Interviewer: The target is a helix-turn-helix transcriptional regulator from Eubacteriales: MKLTPLRKRRVKAGMSEDLVADYLGITKGSLSMIERGHDNLRLEYAAKLSKLYKCTVDDICRDLGVL

The starting antibody Fv, numbered sequentially along each chain, is: VH: QVQLVQSGAEVKKPGASVKVSCKASGYTFTSHSIHWVRQAPGQGLEWMGYIRPSNGNTKYNEKFKGKATMTSDTSASTAYMELSSLRSDDTAVYYCARNQSPKIPFAYWGQGTTVTVSS VL: DIVMTQSPSTLSASVGDRVTITCKASQSVYKRLAWYQQKPGKAPKLLISDASNLLSGVPSRFSGSGSGTEFTLTISSLQPDDFATYFCQQYFNSPFTFGQGTKLEIK

Modelled complex:
Amino acid sequence: MKLTPLRKRRVKAGMSEDLVADYLGITKGSLSMIERGHDNLRLEYAAKLSKLYKCTVDDICRDLGVL
Amino acid sequence: QVQLVQSGAEVKKPGASVKVSCKASGYTFTSHSIHWVRQAPGQGLEWMGYIRPSNGNTKYNEKFKGKATMTSDTSASTAYMELSSLRSDDTAVYYCARNQSPKIPFAYWGQGTTVTVSS
Amino acid sequence: DIVMTQSPSTLSASVGDRVTITCKASQSVYKRLAWYQQKPGKAPKLLISDASNLLSGVPSRFSGSGSGTEFTLTISSLQPDDFATYFCQQYFNSPFTFGQGTKLEIK
Repeated sequence: MKLTPLRKRRVKAGMSEDLVADYLGITKGSLSMIERGHDNLRLEYAAKLSKLYKCTVDDICRDLGVL
Repeated sequence: QVQLVQSGAEVKKPGASVKVSCKASGYTFTSHSIHWVRQAPGQGLEWMGYIRPSNGNTKYNEKFKGKATMTSDTSASTAYMELSSLRSDDTAVYYCARNQSPKIPFAYWGQGTTVTVSS
Repeated sequence: DIVMTQSPSTLSASVGDRVTITCKASQSVYKRLAWYQQKPGKAPKLLISDASNLLSGVPSRFSGSGSGTEFTLTISSLQPDDFATYFCQQYFNSPFTFGQGTKLEIK
């Protein structure tokens, strides 16, 4: 099991892939690809995740290595 | 105010099918999934699955795969659940429900639709 | 599937009593645990989310606690309106399962 920075943030929040993927309106597979840095994160998803995980959009961007 | 209004009670014979509707108002219909929950007489609550209206995707409790089919009509802000090949043990109240957020689950419920399957 | 087990199944109590209902999960659900109240002929009403967060409009005599696999719902001073059936529900992983319910009856 690989814990990327963004995946670690979800796990620390006690959130399953099912819950977060549904919240973003995407599939579990798409969320997994985003968390592993294989897909681009849409700005709307970054905003939703920052609210859900109680962090900043900058935090999400740093997790993904895109700052 | 968020409201979920369900279709009326149904009485069916074994082998028939029924389609229950859940009309949503007070929010952007495509913003949340609609979940279905059943309650047999005198029994507890069972989660049946959900439909995501934004793309039509569904997730079913394995127990109800083949029994239930969930659809939605975004132009009517309405979710549907069809139950096929009805049996007497499908007699139950069927609720639609919506979460508020990933951390606040079913805050909004329809009034329930009683489906009675008489032998 | 995550199995949710409530105890007791039936609880007899008097107005003014402090009552406690427990809910055990077969595996960790973190804090993704909700409590619902249901009266005959009515849809369930969400009382508590995320184990301990009281929903707006729910009387402060209701409280929830726990995390992981063991959770409690407490009513500090029972009122006539509180006689109902109570359900816990995990919403960590699908299928989002409910406990079997606890019927709270007047003694």

Designer: Every structure and binding effect here is computed, not measured.

Interviewer: With H: and L: marking the binder's heavy and light chains, and target residues unprefixed, the first candidate has tyrosine in place of H:Arg52, L:Phe92 and L:Phe96, and aspartate in place of H:Ser101. Can I order it without worrying about losing binding?

Designer: Yes, binding is predicted to improve, so it becomes the reference, the design we build on. H:Tyr52 trades arginine's salt bridge with Asp22 for packing against Leu24 and hydrogen bonds to Glu44 and Lys48. Asp22 loses its bond to H:Ser33 but finds partners in H:Tyr50 and L:Tyr96, whose hydroxyl phenylalanine lacks. H:Asp101 gains contact with Tyr23, and L:Tyr92 keeps the backbone bond to Ser16. No single change can take the credit.

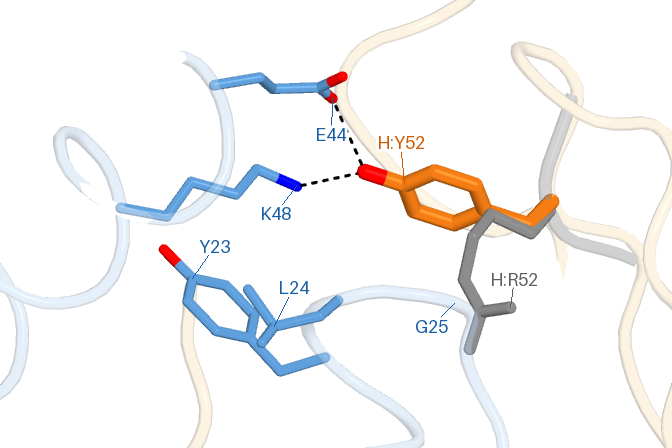
Tyrosine (orange) in place of H:Arg52 (gray, overlaid on the new pose), with target residues including Leu24, Glu44 and Lys48 in blue. Each close-up shows one of several predicted models, with close polar atoms joined by dashes; the text goes by what most predictions agree on, which may be fewer bonds.

Interviewer: Would histidine in place of H:Ser33, tryptophan in place of H:Tyr52, arginine in place of H:Pro102 and tyrosine in place of L:Asn93 be worth keeping together?

Designer: No, predicted binding declines sharply. The candidate has no reliable pose, so its contacts are unknown. In the reference, H:Pro102 nestles against Met15, Leu19, Tyr23 and Leu52. A long, charged arginine may suit that hydrophobic patch poorly, but any of the changes could be responsible.

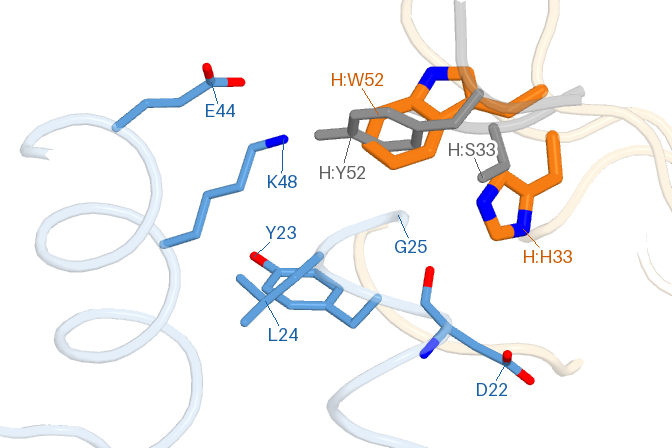
Tryptophan in place of H:Tyr52 and histidine in place of H:Ser33, with target Asp22, Leu24, Glu44 and Lys48.

Interviewer: What happens to predicted affinity with serine in place of H:Lys103?

Designer: It holds steady, and the reference stays. This CDR-H3 lysine rests against Met15. Serine loses that contact while L:Arg32 picks up packing there, which may compensate.

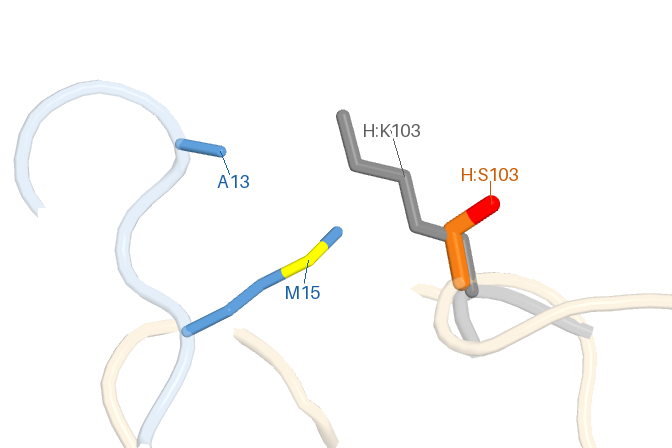
Serine in place of H:Lys103, with target Ala13 and Met15.

Interviewer: I need a binder at least as good as the reference. Does tyrosine in place of H:Ser33, with methionine in place of H:Asn99 and glycine in place of H:Pro102, clear that bar?

Designer: No, it is predicted to fall far short, and cannot be placed on the target with confidence. H:Ser33 and H:Asn99 only graze Asp22 and Tyr23, respectively. Larger residues might crowd them, while glycine would remove proline's packing and rigidity. These possibilities cannot be separated.

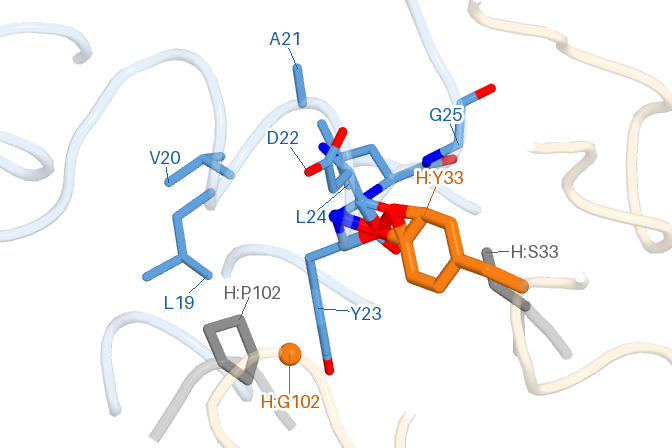
Glycine in place of H:Pro102 and tyrosine in place of H:Ser33, with target Leu19 through Gly25.

Interviewer: Characterise the effect of tyrosine in place of L:Asn93 alone.

Designer: Neutral: modelled binding is about the same, so it is not carried forward. This CDR-L3 asparagine hydrogen-bonds to Ser16, whereas tyrosine merely brushes Asp18. L:Ser94 goes from bonding with Asp18 to packing against it, and H:Asp101 leaves Tyr23. Those losses appear tolerable.

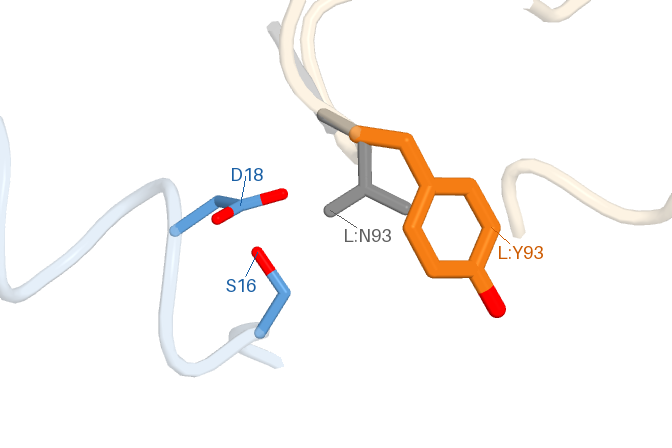
Tyrosine in place of L:Asn93, with target Ser16 and Asp18.

Interviewer: Would a candidate with asparagine in place of L:Tyr30 bind better or worse than the reference?

Designer: Better, by prediction, and it becomes the new reference. The CDR-L1 tyrosine has no stable target contact, while asparagine settles against Gly14. Glycine leaves the backbone of that target loop accessible, and a compact side chain may fit it more easily.

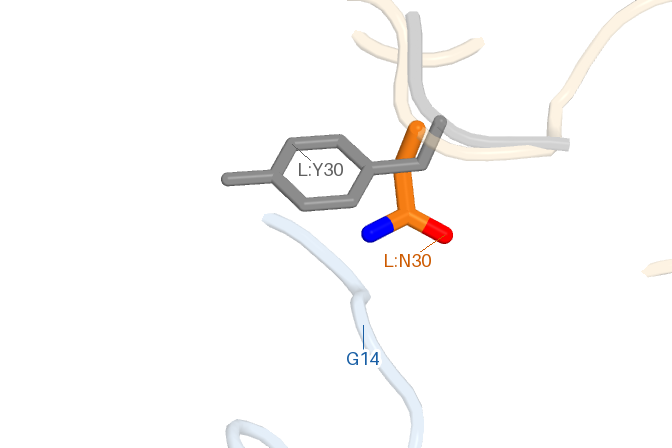
Asparagine in place of L:Tyr30, with target Gly14.

Interviewer: Can I order asparagine in place of H:Lys59 without risking binding?

Designer: No, binding is expected to drop. This CDR-H2 lysine forms salt bridges with Asp18 and Asp22, a helical turn apart. Asparagine, shorter and uncharged, scarcely reaches Asp18. The hydrogen bonds from H:Tyr50 to Asp22 and H:Tyr52 to Glu44 also disappear. The acidic pair seems to want a long, positive partner, and lysine stays.

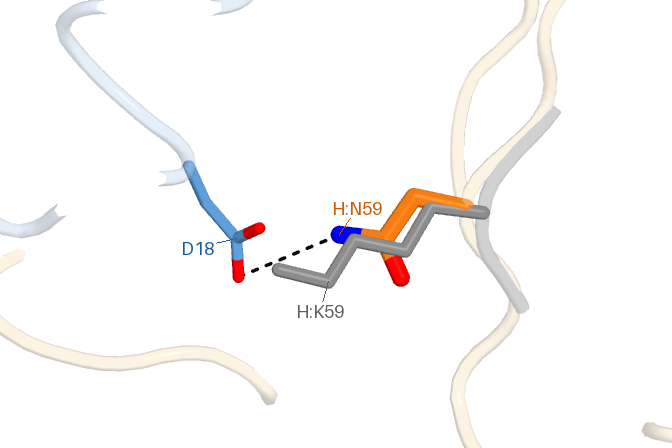
Asparagine in place of H:Lys59, the old binder overlaid on the new pose, with target Asp18.

Interviewer: If aspartate in place of H:Gln100 were adopted, would it be worth keeping?

Designer: Not especially; predicted binding barely moves, so the reference stands. Either residue only skims Tyr23 from CDR-H3. H:Tyr52 loses its hydrogen bond to Glu44, suggesting that bond is dispensable.

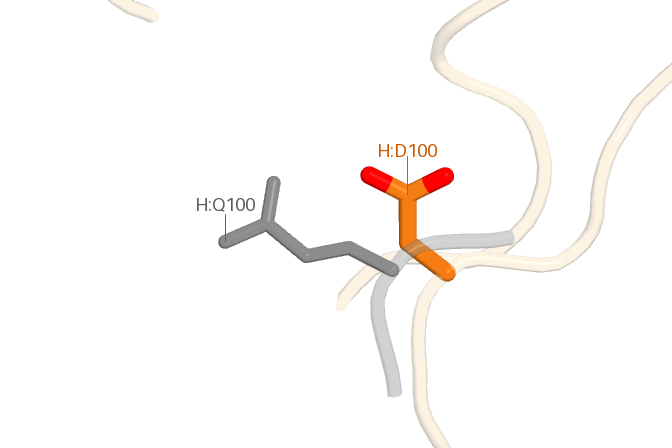
Aspartate in place of H:Gln100, with no target residue close enough to draw.

Interviewer: Describe how affinity responds to glutamine in place of H:Ser31.

Designer: Predicted affinity stays level, and serine remains. This CDR-H1 position hydrogen-bonds to Lys48 through its backbone in both cases, which probably explains why the side chain matters little.

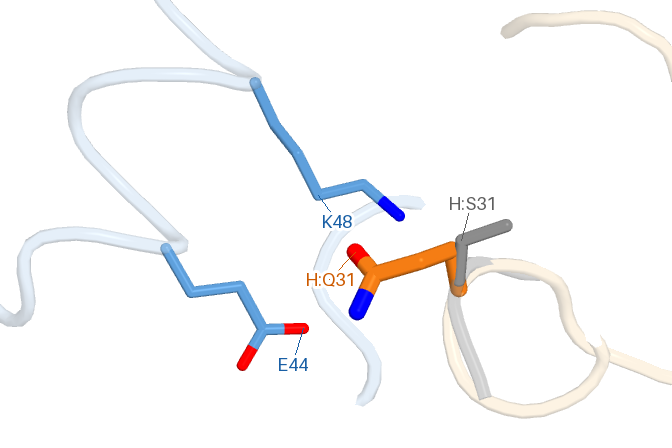
Glutamine in place of H:Ser31, with target Glu44 and Lys48.

Interviewer: Is a candidate with serine in place of H:Phe106 at least as good as the reference?

Designer: Yes, it is predicted to match the reference, though it does not replace it. Neither residue at this CDR-H3 position makes lasting contact with the target, consistent with the lack of effect.

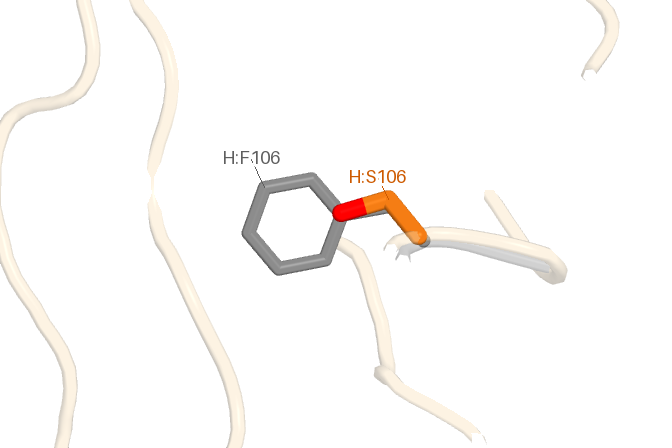
Serine in place of H:Phe106, with no target residue near enough to show.

Interviewer: How would you characterise serine in place of H:Lys103, now that L:Asn30 is present?

Designer: Neutral again in the prediction, so the reference is unchanged. Lysine's packing against Met15 dwindles to a glancing touch with serine, and L:Tyr92 also loses Met15, apparently at little cost.

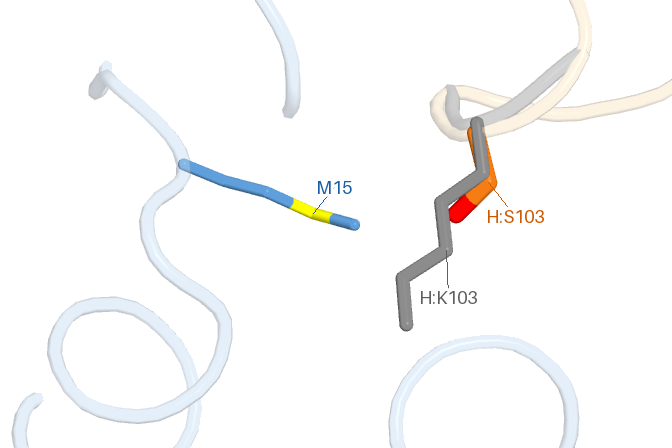
Serine in place of H:Lys103, with target Met15.

Interviewer: Combine aspartate in place of H:Gln100, serine in place of H:Lys103 and glutamine in place of L:Leu55. Is binding better or worse?

Designer: It is computed to be better, and all three enter the reference. None of the new residues holds a target contact, so direct interactions don't explain the gain. Nearby, H:Asp101 gains a hydrogen bond to Tyr23, H:Pro102 exchanges Met15 and Leu19 for Lys51, and H:Ile104 takes up Leu19, while H:Tyr52 loses its bond to Lys48. CDR-H3 may be seated more favourably. Each heavy-chain change is neutral alone and the CDR-L2 change is never isolated, so the credit goes to the set.

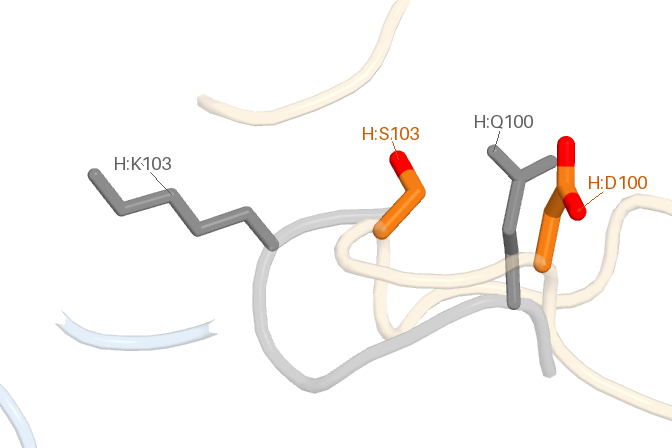
Serine in place of H:Lys103 and aspartate in place of H:Gln100, the old binder overlaid on the new pose, with no target residue close enough to draw.

Interviewer: Can I order glutamine in place of H:Tyr52, tyrosine in place of H:Asn55 and leucine in place of L:Tyr92 together without losing binding?

Designer: No, predicted binding drops, so they are left out. H:Gln52 keeps Gly25 but loses Leu24 and Glu44. H:Tyr55 swaps a hydrogen bond to the Gly25 backbone for bonding and packing with Arg42. L:Leu92 preserves the Met15 and Ser16 contacts, though L:Ser94 loses a hydrogen bond to Asp18. The CDR-H2 changes are plausible culprits, but this candidate cannot establish that.

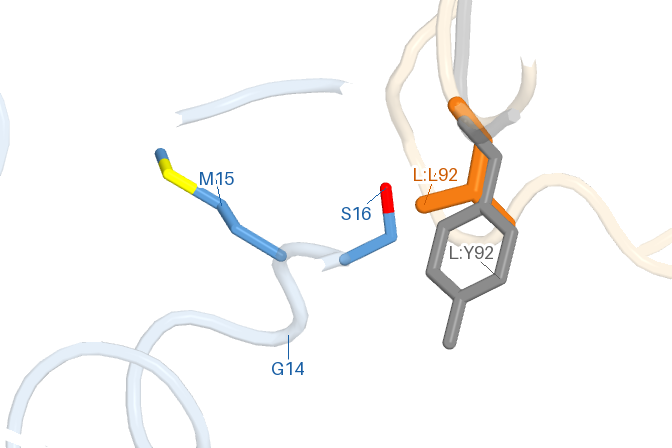
Leucine in place of L:Tyr92, with target Gly14, Met15 and Ser16.

Interviewer: Would aspartate in place of L:Asn93 be worth adopting?

Designer: No, modelled binding declines. The hydrogen bond to Ser16 goes, a negative charge arrives beside Asp18, and H:Ile104 loses contact with Leu52. Since tyrosine also gives up the Ser16 bond without penalty, charge repulsion is the likelier cause.

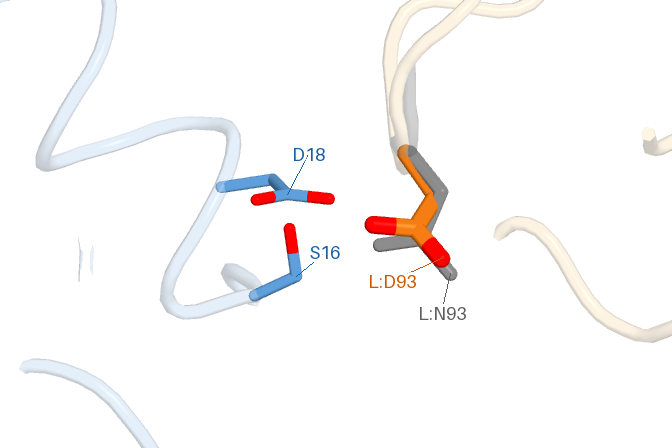
Aspartate in place of L:Asn93, with target Ser16 and Asp18.

Interviewer: Describe the effect on affinity of histidine in place of H:Tyr52.

Designer: Predicted affinity falls, so tyrosine stays. The smaller ring still meets Gly25 but loses the Leu24 packing and the Glu44 hydrogen bond. That bond looks dispensable in an earlier candidate, so reaching Leu24 may matter more.

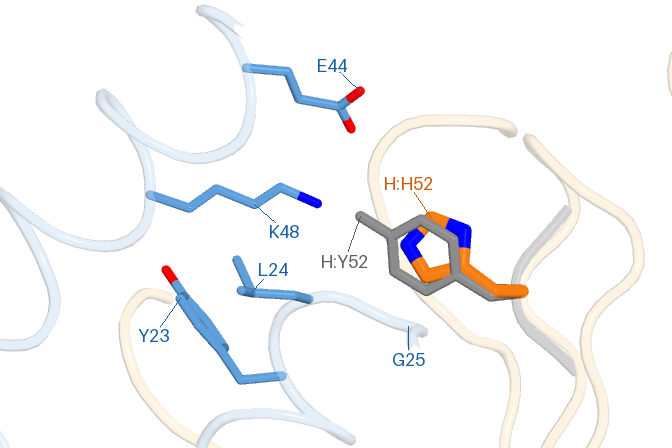
Histidine in place of H:Tyr52, with target Tyr23, Leu24, Gly25, Glu44 and Lys48.

Interviewer: Which design is best overall?

Designer: The current reference, with H:Tyr52, H:Asp100, H:Asp101, H:Ser103, L:Asn30, L:Gln55, L:Tyr92 and L:Tyr96. Its interface is confidently modelled, and it is predicted to bind far better than the start: VH: QVQLVQSGAEVKKPGASVKVSCKASGYTFTSHSIHWVRQAPGQGLEWMGYIYPSNGNTKYNEKFKGKATMTSDTSASTAYMELSSLRSDDTAVYYCARNDDPSIPFAYWGQGTTVTVSS VL: DIVMTQSPSTLSASVGDRVTITCKASQSVNKRLAWYQQKPGKAPKLLISDASNLQSGVPSRFSGSGSGTEFTLTISSLQPDDFATYFCQQYYNSPYTFGQGTKLEIK

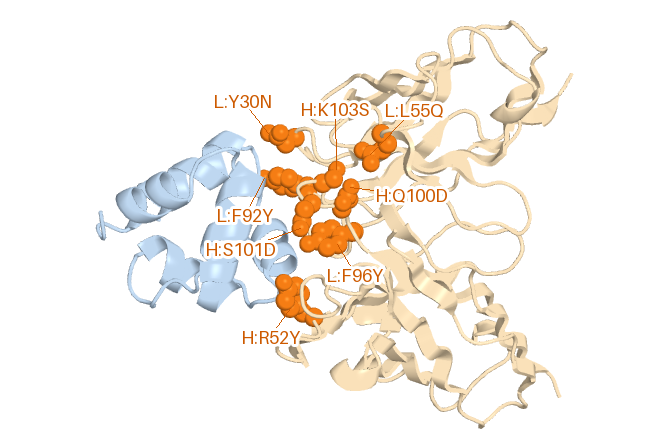
The final complex, with the target pale blue, the binder pale orange and side chains that differ from the start as orange spheres.

Interviewer: What does this target want from a binder?

Designer: The predictions favour a long positive side chain at H:59 facing Asp18 and Asp22, supported by hydroxyls from H:Tyr50, L:Tyr96 and L:Ser94. They favour tyrosine at H:52 over Leu24 and Gly25, with H:Asn55 and H:Asn57 bonding to that glycine's backbone. In the best model, hydrophobic H:Ile104 covers Leu19, Tyr23 and Leu52, H:Pro102 meets Lys51, and H:Asp101 bonds to Tyr23. The stretch from Ala13 to Ser16 is held by a compact asparagine at L:30 and by hydrogen bonds from L:Arg32, L:Asn93 and the L:Tyr92 backbone.

They argue against shortening and neutralising H:Lys59, placing an acid at L:93, or shrinking H:Tyr52. Enlarging H:Ser33 while replacing H:Pro102 also looks risky: both candidates that do so fare far worse in prediction, though each carries other changes too.